User: The target is a DUF2383 domain-containing protein.

Target sequence: MHMDAHEVKTLNQLLEGQYMGIHSYDHFLEHLSEESSLYDTMTAINHDLERHASLLAARIEALDGVPLKSEGTMGTIQRWLGELFDRPHGEEDILKHAIKGENMYGIRMSEKIARQGLDEESLQLVHRIIDEQREHVDQLKKKLHH

Starting binder: MPRRLSDETTRRALDVLRRVVDSSDDDDPLTTVTAIHDLEDLEERAEGNGEEIRSLLDRAERMWDRA

Co-folded model of the target and the binder:
Amino acid sequence: MHMDAHEVKTLNQLLEGQYMGIHSYDHFLEHLSEESSLYDTMTAINHDLERHASLLAARIEALDGVPLKSEGTMGTIQRWLGELFDRPHGEEDILKHAIKGENMYGIRMSEKIARQGLDEESLQLVHRIIDEQREHVDQLKKKLHH
Amino acid sequence: MPRRLSDETTRRALDVLRRVVDSSDDDDPLTTVTAIHDLEDLEERAEGNGEEIRSLLDRAERMWDRA
């Protein structure tokens, strides 16, 4: 039945982090020209995060849990974008914010979650998410330099 | 470049973030990592209070590492 109120809670924390990323990329894309060299890259990254969220939700359901909905992350979006801080302007600011968000809400969250004793199937999913978000950071860092 | 923040805005942000860090625990890693994110951004943008910001950031990172 459940071993796994803890596992469901843990996966939902990661799912919330993925929704924060998704919403942040939606905001970045609203501020980029479709002709920008970043637009296709960030669109592809956003699709990856949507896929991560779908996989996490499906895993949570397979464990008889209730996956968080993206509506439950609205206040979290404001934290990432910060009412205390200006929205990013220009492509360099957007890149820096994207890299920071991937590192904090994606990679650091996933690494902490991976240490919390997940079953094998969940751990494989988390490692895949880590690997993909590390690739996102590499792509974005290349754009930041040129 | 991010816009610099006034000293008043910096101090209010720091007060809020201090309360967040003080109330965080090991079972809310998203709140802790969000505080770290916001403190790093504050450190970059603030014109003053650097020692207090760094001190709180170091404390949040220690909480993160312990959890």
């Amino acid at each position: 039945m459940h071993m796994d109120a803890h596992e469901v809670k843990t996966l939902n924390q990661l799912l919330e982090g993925q929704y924060m990323g998704i919403h942040s990329y939606d905001h970045f894309l609203e501020h980029l020209s479709e002709e920008s060299s970043l637009y296709d890259t960030m669109t592809a990254i956003n699709h990856d995060l949507e896929r991560h969220a779908s996989l996490l939700a499906a895993r949570i359901e397979a464990l008889d849990g209730v996956p968080l909905k993206s509506e439950g992350t609205m206040g979290t979006i404001q934290r990432w974008l910060g009412e205390l801080f200006d929205r990013p302007h220009g492509e360099e600011d957007i890149l820096k914010h994207a890299i920071k968000g991937e590192n904090m809400y994606g990679i650091r969250m996933s690494e902490k979650i991976a240490r919390q004793g997940l079953d094998e199937e969940s751990l494989q999913l988390v490692h895949r998410i880590i690997d993909e978000q590390r690739e996102h950071v590499d792509q974005l860092k290349k754009k930041l330099h040129h | 470049m991010p816009r610099r923040l006034s000293d008043e805005t910096t101090r209010r942000a720091l007060d809020v973030l201090r309360r967040v860090v003080d109330s965080s625990d090991d079972d809310d890693p998203l709140t802790t990592v969000t505080a770290i994110h916001d403190l790093e951004d504050l450190e970059e943008r603030a014109e003053g209070n650097g020692e207090e910001i760094r001190s709180l950031l170091d404390r949040a990172e220690r909480m993160w590492d312990r959890a």

All structures and binding outcomes here are computed predictions, not measurements.

The first step changes binder Leu30 to Thr, Glu40 to Tyr and Arg45 to Leu. Leu30 touches target Glu16, Met20 and Met109, Glu40 touches target Lys100, and Arg45 target Phe85. Does this cost any binding?

Advisor: Yes, predicted binding drops, so the starting design remains the running best. The variant cannot be placed reliably on the target, which leaves the cause open.

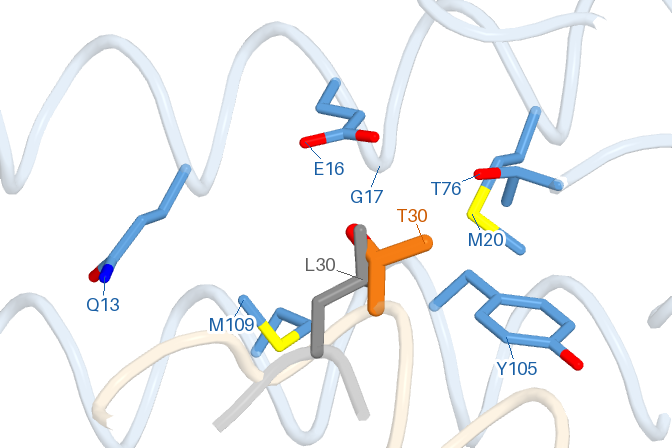
Leu30 to Thr, overlaid on the earlier pose near target Glu16, Met20 and Met109, with the old side chain gray, the new orange and target residues blue. These views use one predicted model apiece and draw its polar contacts as dashes; the discussion ignores those that don't recur across predictions.

User: Binder Val33 touches target Met104. How would you categorise Val33 to Ile?

Advisor: Strongly affinity-enhancing in the prediction, and it becomes the running best. Ile33, on the second helix, keeps target Met104 and adds Tyr105, Arg108 and Met109. Its extra carbon probably fills hydrophobic space that valine leaves empty.

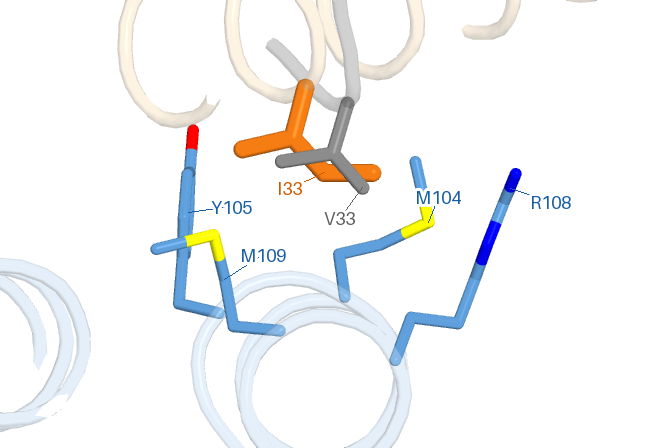
Val33 to Ile among target Met104, Tyr105, Arg108 and Met109.

User: Is complex formation favoured by Ile33 to Val with Arg45 to Lys? Ile33 has those contacts, while Arg45 rests against target Phe85 and hydrogen-bonds to its backbone.

Advisor: It is predicted to be disfavoured. Val33 reaches only target Met104, and Lys45 sits near the similarly positive target Arg87. Lost packing and repulsion may both contribute.

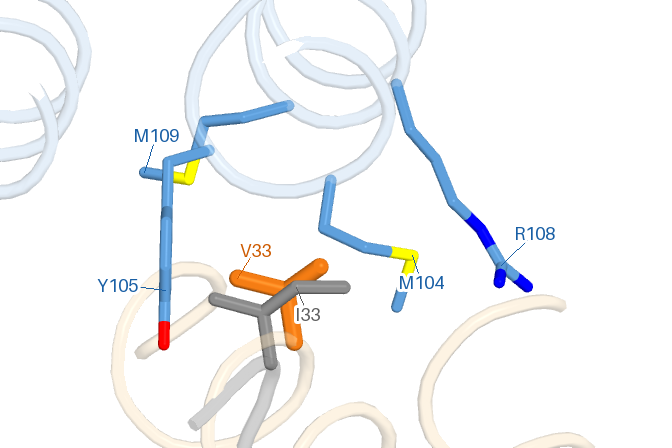
Ile33 to Val beside target Met104, Tyr105, Arg108 and Met109.

User: The binder's terminal Ala67 grazes target Lys112. Does Ala67 to Met cost anything?

Advisor: No, predicted binding holds about level, and the running best is unchanged. Met67 lies against target Lys112 and makes a backbone hydrogen bond to it, but contacts at a flexible end may add little.

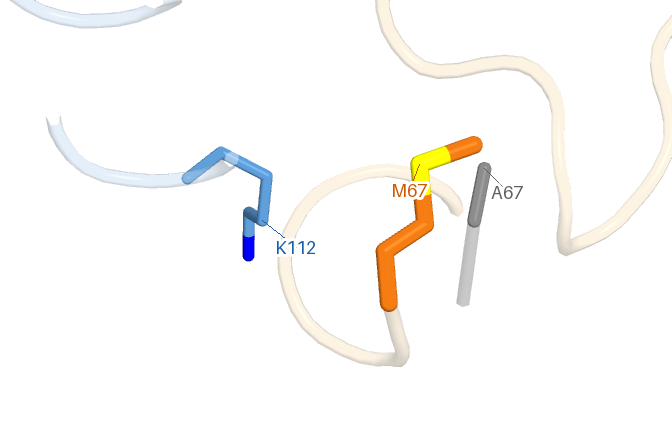
Ala67 to Met beside target Lys112.

User: Categorise Leu17 to Thr, on the binder's first helix, where leucine touches target Leu81.

Advisor: Roughly affinity-neutral as modelled, so Leu17 stays. Thr17 has no lasting target contact, and the binder shifts. New contacts, including binder Pro29 with target Ile113, may offset those lost.

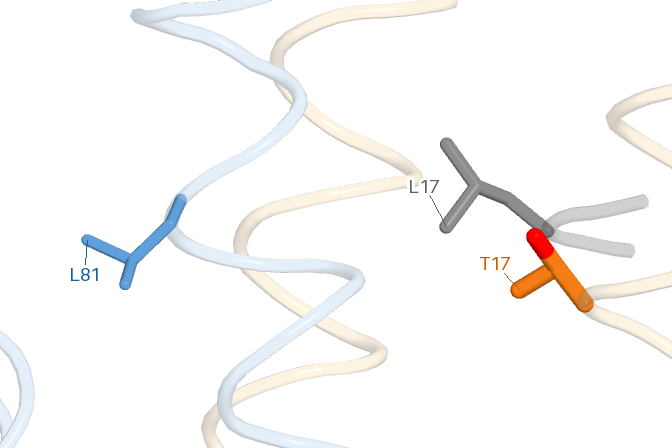
Leu17 to Thr near target Leu81.

User: Binder Leu42 touches target Phe85, while binder Asp65 has no regular partner. Do Leu42 to His and Asp65 to Lys favour the complex?

Advisor: They strongly disfavour it in the prediction. Lys65 reaches target Arg115, but the pose moves, and binder His42 and Leu5 both lose target Phe85. Stripping hydrophobic cover from that ring is a plausible cause, though neither mutation is isolated.

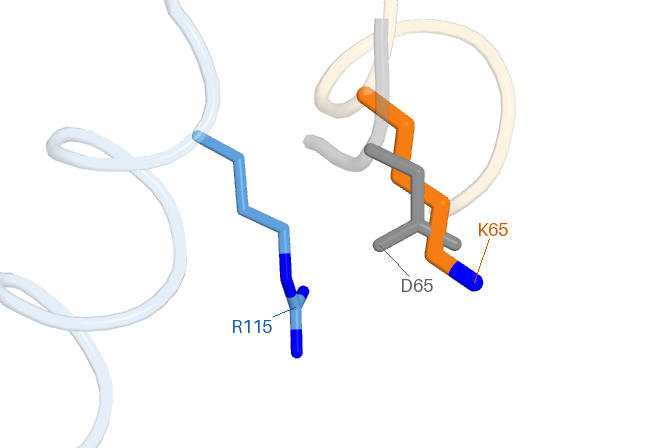
Asp65 to Lys near target Arg115, with the old binder overlaid on the new pose.

User: Binder Asp38 touches target Leu81 and Phe85. Binder Asp41 touches target Phe85, pairs with Lys100 and lies near the negative Asp86. Do Asp38 to Phe and Asp41 to Glu cost binding?

Advisor: No, they bring a large predicted gain, and both join the running best. Phe38 contacts target Gln78, Leu81 and Phe85, while Glu41 keeps Phe85 and forms a salt bridge with target Arg87. A ring probably suits this greasy patch better than a charge, and the longer acid may escape repulsion. The credit belongs to the pair.

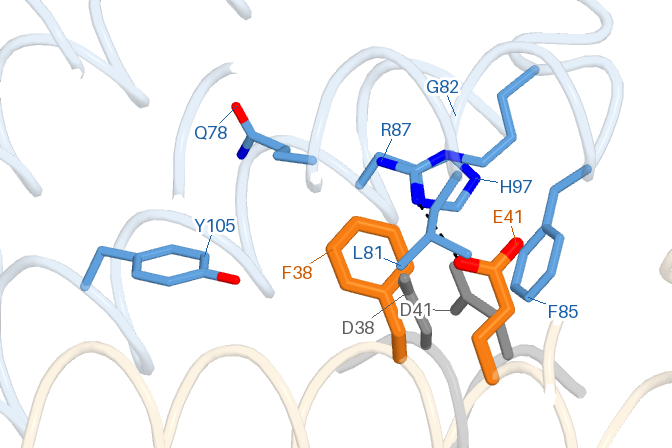
Asp38 to Phe and Asp41 to Glu near target Gln78, Leu81, Phe85 and Arg87.

User: Categorise Leu17 to Glu, Ile36 to Val and Arg45 to Ser. The old residues touch target Leu81, Met104 and Phe85, respectively.

Advisor: Strongly affinity-reducing, by prediction. No dependable pose emerges, so it is only a guess that a charge near target Leu81 and shorter side chains elsewhere spoil the packing.

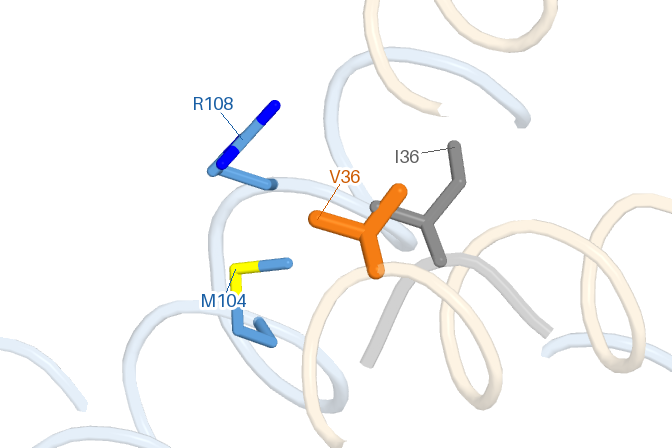
Ile36 to Val near target Met104 and Arg108.

User: Is the complex favoured by Ile33 to Phe, Phe38 to Gln and Glu41 to Arg? Ile33 occupies the target's Met104 patch, Phe38 its Leu81 patch, and Glu41 pairs with its Arg87.

Advisor: It is predicted to be heavily disfavoured, with no trustworthy structure to inspect. Crowding at binder position 33, lost hydrophobic contact at 38 and charge reversal at 41 are all possible causes.

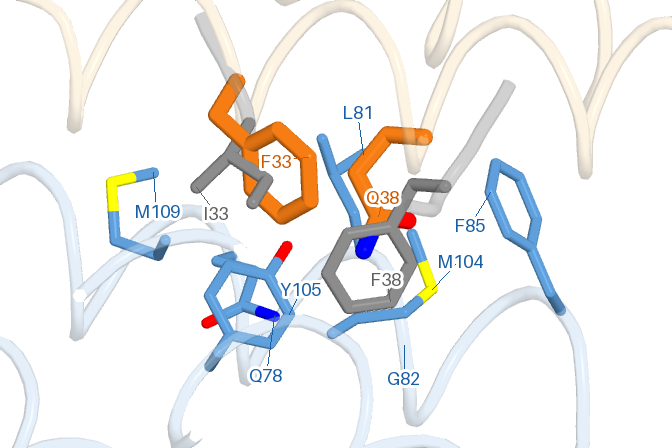
Phe38 to Gln and Ile33 to Phe near target Leu81, Phe85, Met104 and Tyr105.

User: Binder Leu17 touches target Leu81, and binder Leu30 now touches target Gln13, Glu16, Met20, Met74, Tyr105 and Met109. Do Leu17 to Phe and Leu30 to Pro cost anything?

Advisor: Yes, a great deal of predicted binding. Phe17 retains its partner, but Pro30 loses target Met20 and Tyr105. Proline's short reach may be responsible, although the bulkier Phe17 could contribute.

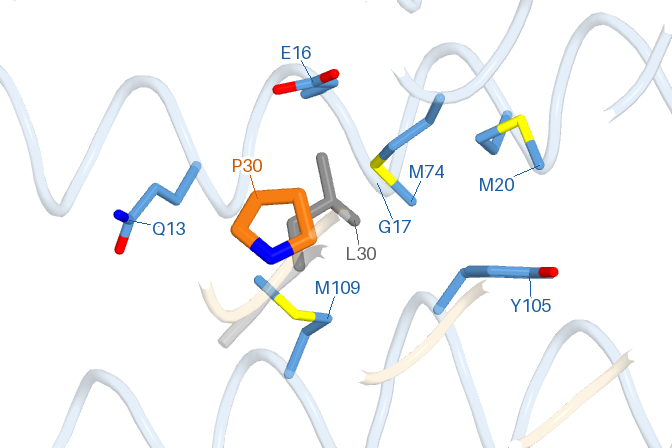
Leu30 to Pro near target Glu16, Met20, Met74 and Tyr105.

User: Binder His37 touches target Lys100 and Tyr105, hydrogen-bonding to the latter. Categorise His37 to Met.

Advisor: Affinity-reducing, as computed. Met37 contacts target Lys100, Met104 and Tyr105 but lacks that hydrogen bond. Binder Thr34 bonds to the tyrosine instead, apparently without making up for histidine's polar ring.

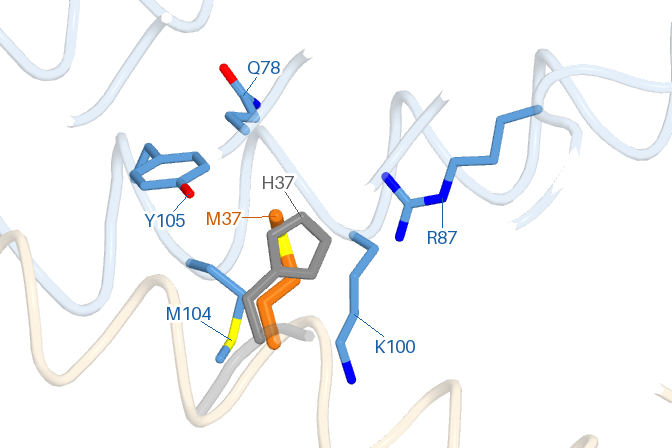
His37 to Met near target Lys100, Met104 and Tyr105.

User: Starting from those same Leu30 and His37 contacts, do Leu30 to Phe and His37 to Val favour the complex?

Advisor: They disfavour it in the model. Phe30 gains target Gly17 and Glu71 but loses Gln13 and Met109. Val37 touches target Met104 and Tyr105 without the hydrogen bond, which may again matter.

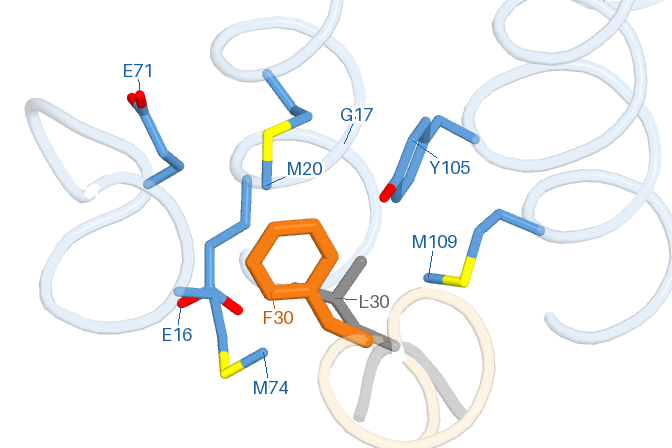
Leu30 to Phe near target Gly17, Met20, Glu71 and Met74.

User: Do Arg3 to Glu, Arg12 to Glu and Ile33 to Leu cost binding? Arg3 pairs with target Asp86 and touches His89, Arg12 touches target Leu84, and Ile33 fills the target's Met104 patch.

Advisor: No, predicted binding is about the same, and the running best stands. Glu3 disengages, Glu12 touches target Trp80 and Leu84, and Leu33 keeps isoleucine's partners. The Arg3 salt bridge seems dispensable, though one gained between binder Glu61 and target Arg108 may compensate.

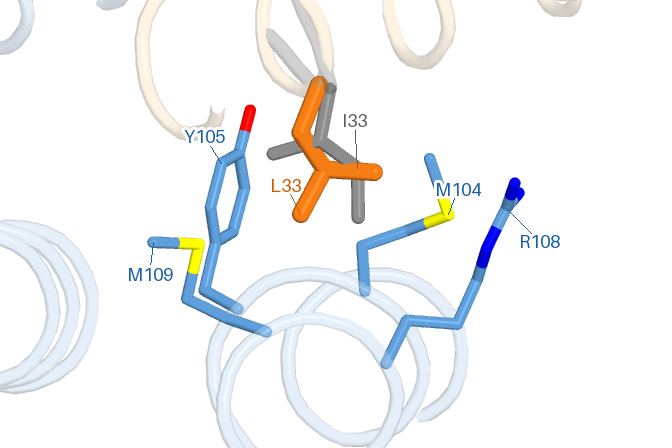
Ile33 to Leu among target Met104, Tyr105, Arg108 and Met109.

User: Categorise Leu5 to Arg with Pro29 to Gly. Leu5 touches target Phe85, and Pro29 touches target Gln13 and Met109.

Advisor: Predicted to be affinity-reducing. Arg5 finds no stable partner, and Gly29 offers only a backbone hydrogen bond to target Gln13. Both give up nonpolar contact, which probably explains the decline.

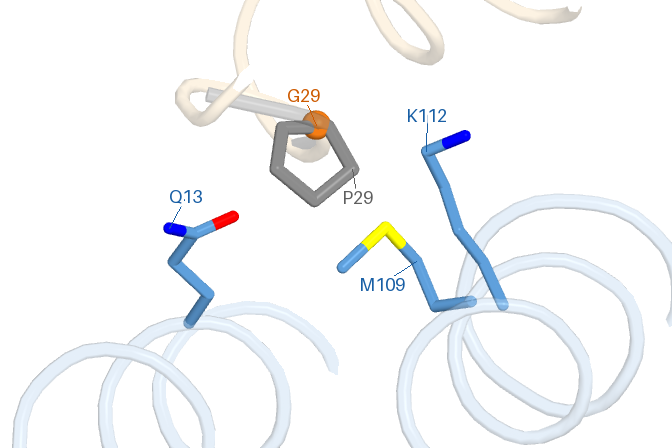
Pro29 to Gly near target Gln13, Met109 and Lys112.

User: Is the complex favoured by Arg12 to Gln, Asp27 to Ser and Ile33 to Leu? Asp27 has a salt bridge to target Lys9 and a backbone hydrogen bond to target Gln13. The others start as before.

Advisor: Neither favoured nor disfavoured in the prediction, so none is kept. Gln12 and Leu33 preserve the old contacts, and Ser27 keeps only the backbone bond. Leucine again looks acceptable, and this salt bridge appears optional.

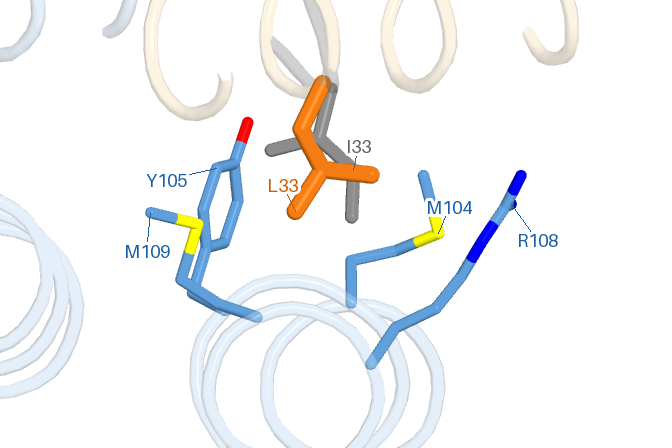
Ile33 to Leu beside target Met104, Tyr105, Arg108 and Met109.

User: Binder Thr31 touches target Met74, and binder Glu41 engages target Phe85 and Arg87. Do Thr31 to Asp and Glu41 to Arg cost anything?

Advisor: Yes, predicted binding falls sharply. Asp31 still meets target Met74, while Arg41 keeps target Phe85 but trades the salt bridge for a hydrogen bond to target His97. Either the lost pairing or a charge against methionine could be costly.

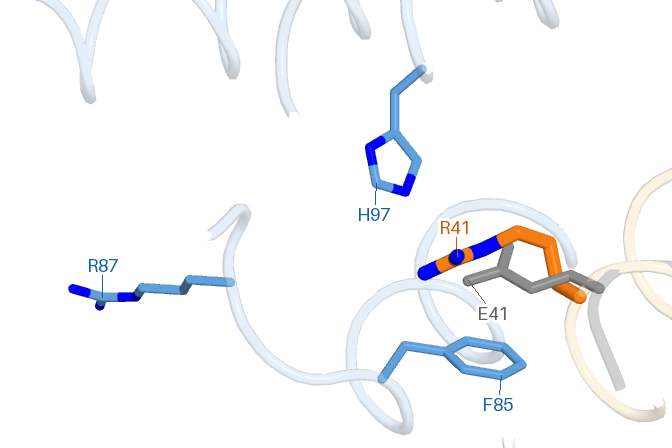
Glu41 to Arg near target Phe85, Arg87 and His97.

User: Categorise Thr31 to Ser with Phe38 to His. Thr31 touches target Met74, and Phe38 touches target Gln78, Leu81 and Phe85.

Advisor: About affinity-neutral as computed, leaving the running best in place. Ser31 keeps its contact. His38 retains target Gln78 and Leu81 and hydrogen-bonds to Arg87, perhaps balancing the loss of Phe85.

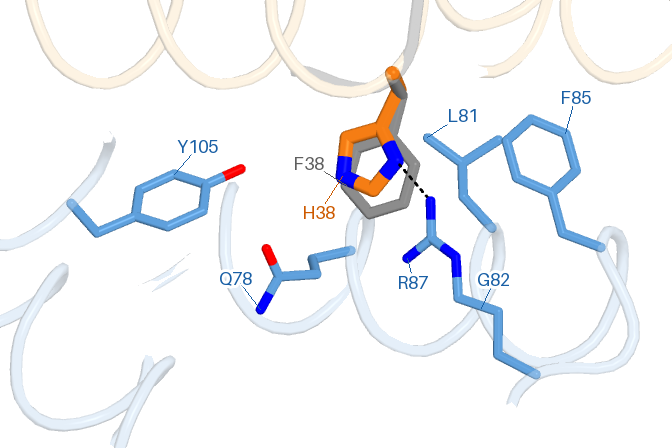
Phe38 to His near target Gln78, Leu81, Phe85 and Arg87.

User: Do Ala13 to Gly, Pro29 to Val and Ala67 to Met favour the complex? Ala13 touches target Phe85, Pro29 touches target Gln13 and Met109, and Ala67 has a backbone hydrogen bond to target Lys112.

Advisor: They are predicted to favour it, and all enter the running best. Gly13 only brushes the target. Val29 contacts target Met109 and Lys112 and makes a backbone hydrogen bond to target Gln13, a bond that binder Leu30 also gains. Met67 adds packing against target Lys112. Replacing proline frees a backbone NH, which may help, and Met67 alone is neutral earlier, but no single mutation can take the credit.

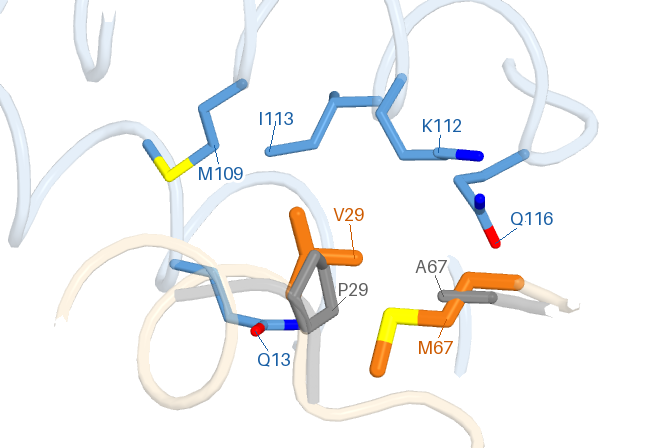
Pro29 to Val and Ala67 to Met near target Gln13, Met109 and Lys112.

User: Do Asp27 to Asn and Phe38 to Ile cost binding? Asp27 holds target Lys9 and Gln13, and Phe38 now touches target Gln78, Leu81, Phe85 and Arg87.

Advisor: Yes, modelled binding weakens. Asn27 loses both partners, and Ile38 instead touches target Ile77, Trp80 and Leu81, while binder Val16 and Leu17 lose that leucine. The detached loop or a branched side chain displacing its neighbours could explain it.

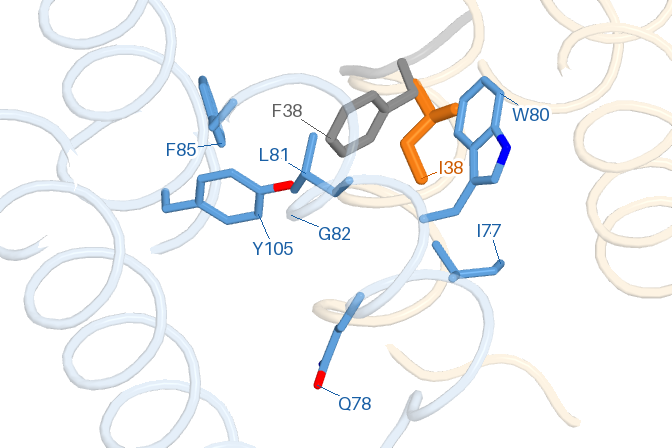
Phe38 to Ile near target Ile77, Trp80, Leu81 and Phe85.

User: Which design is best overall, and what does this target want?

Advisor: The best carries Ala13 to Gly, Pro29 to Val, Val33 to Ile, Asp38 to Phe, Asp41 to Glu and Ala67 to Met. It is predicted to bind far better than the start, with a confidently modelled interface.

Final binder: MPRRLSDETTRRGLDVLRRVVDSSDDDDVLTTITAIHFLEELEERAEGNGEEIRSLLDRAERMWDRM

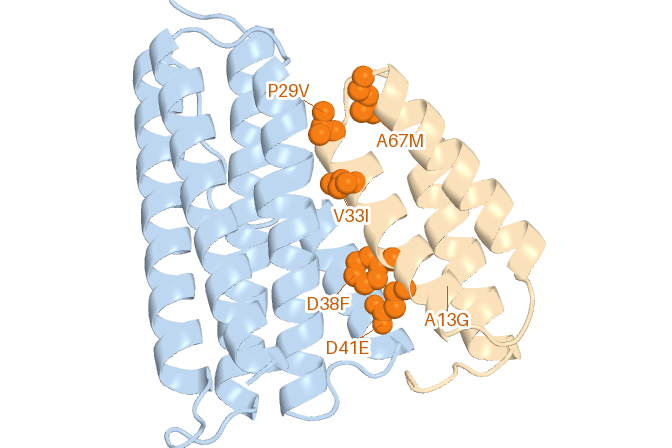
The final complex, with the target pale blue, the binder pale orange and side chains that differ from the start as orange spheres.

The predictions favour an interface carried by the binder's second helix. The clearest evidence is for isoleucine at 33, filling the target patch around Met104 and Met109, and for histidine at 37, hydrogen-bonding to target Tyr105. Leucine also appears to serve at 33.

Less certainly, because these mutations come in groups, they favour valine at binder position 29, leucine at 30, a flat ring such as phenylalanine or histidine at 38, and glutamate at 41 facing target Arg87. They also favour keeping binder Leu5 and Leu42 against target Phe85. The loop salt bridges from binder Arg3 and Asp27 seem to matter less.

The predictions argue against valine at 33 and methionine at 37 and, more tentatively, against replacing Leu30, putting arginine at 41 or making polar the leucines that cover target Phe85.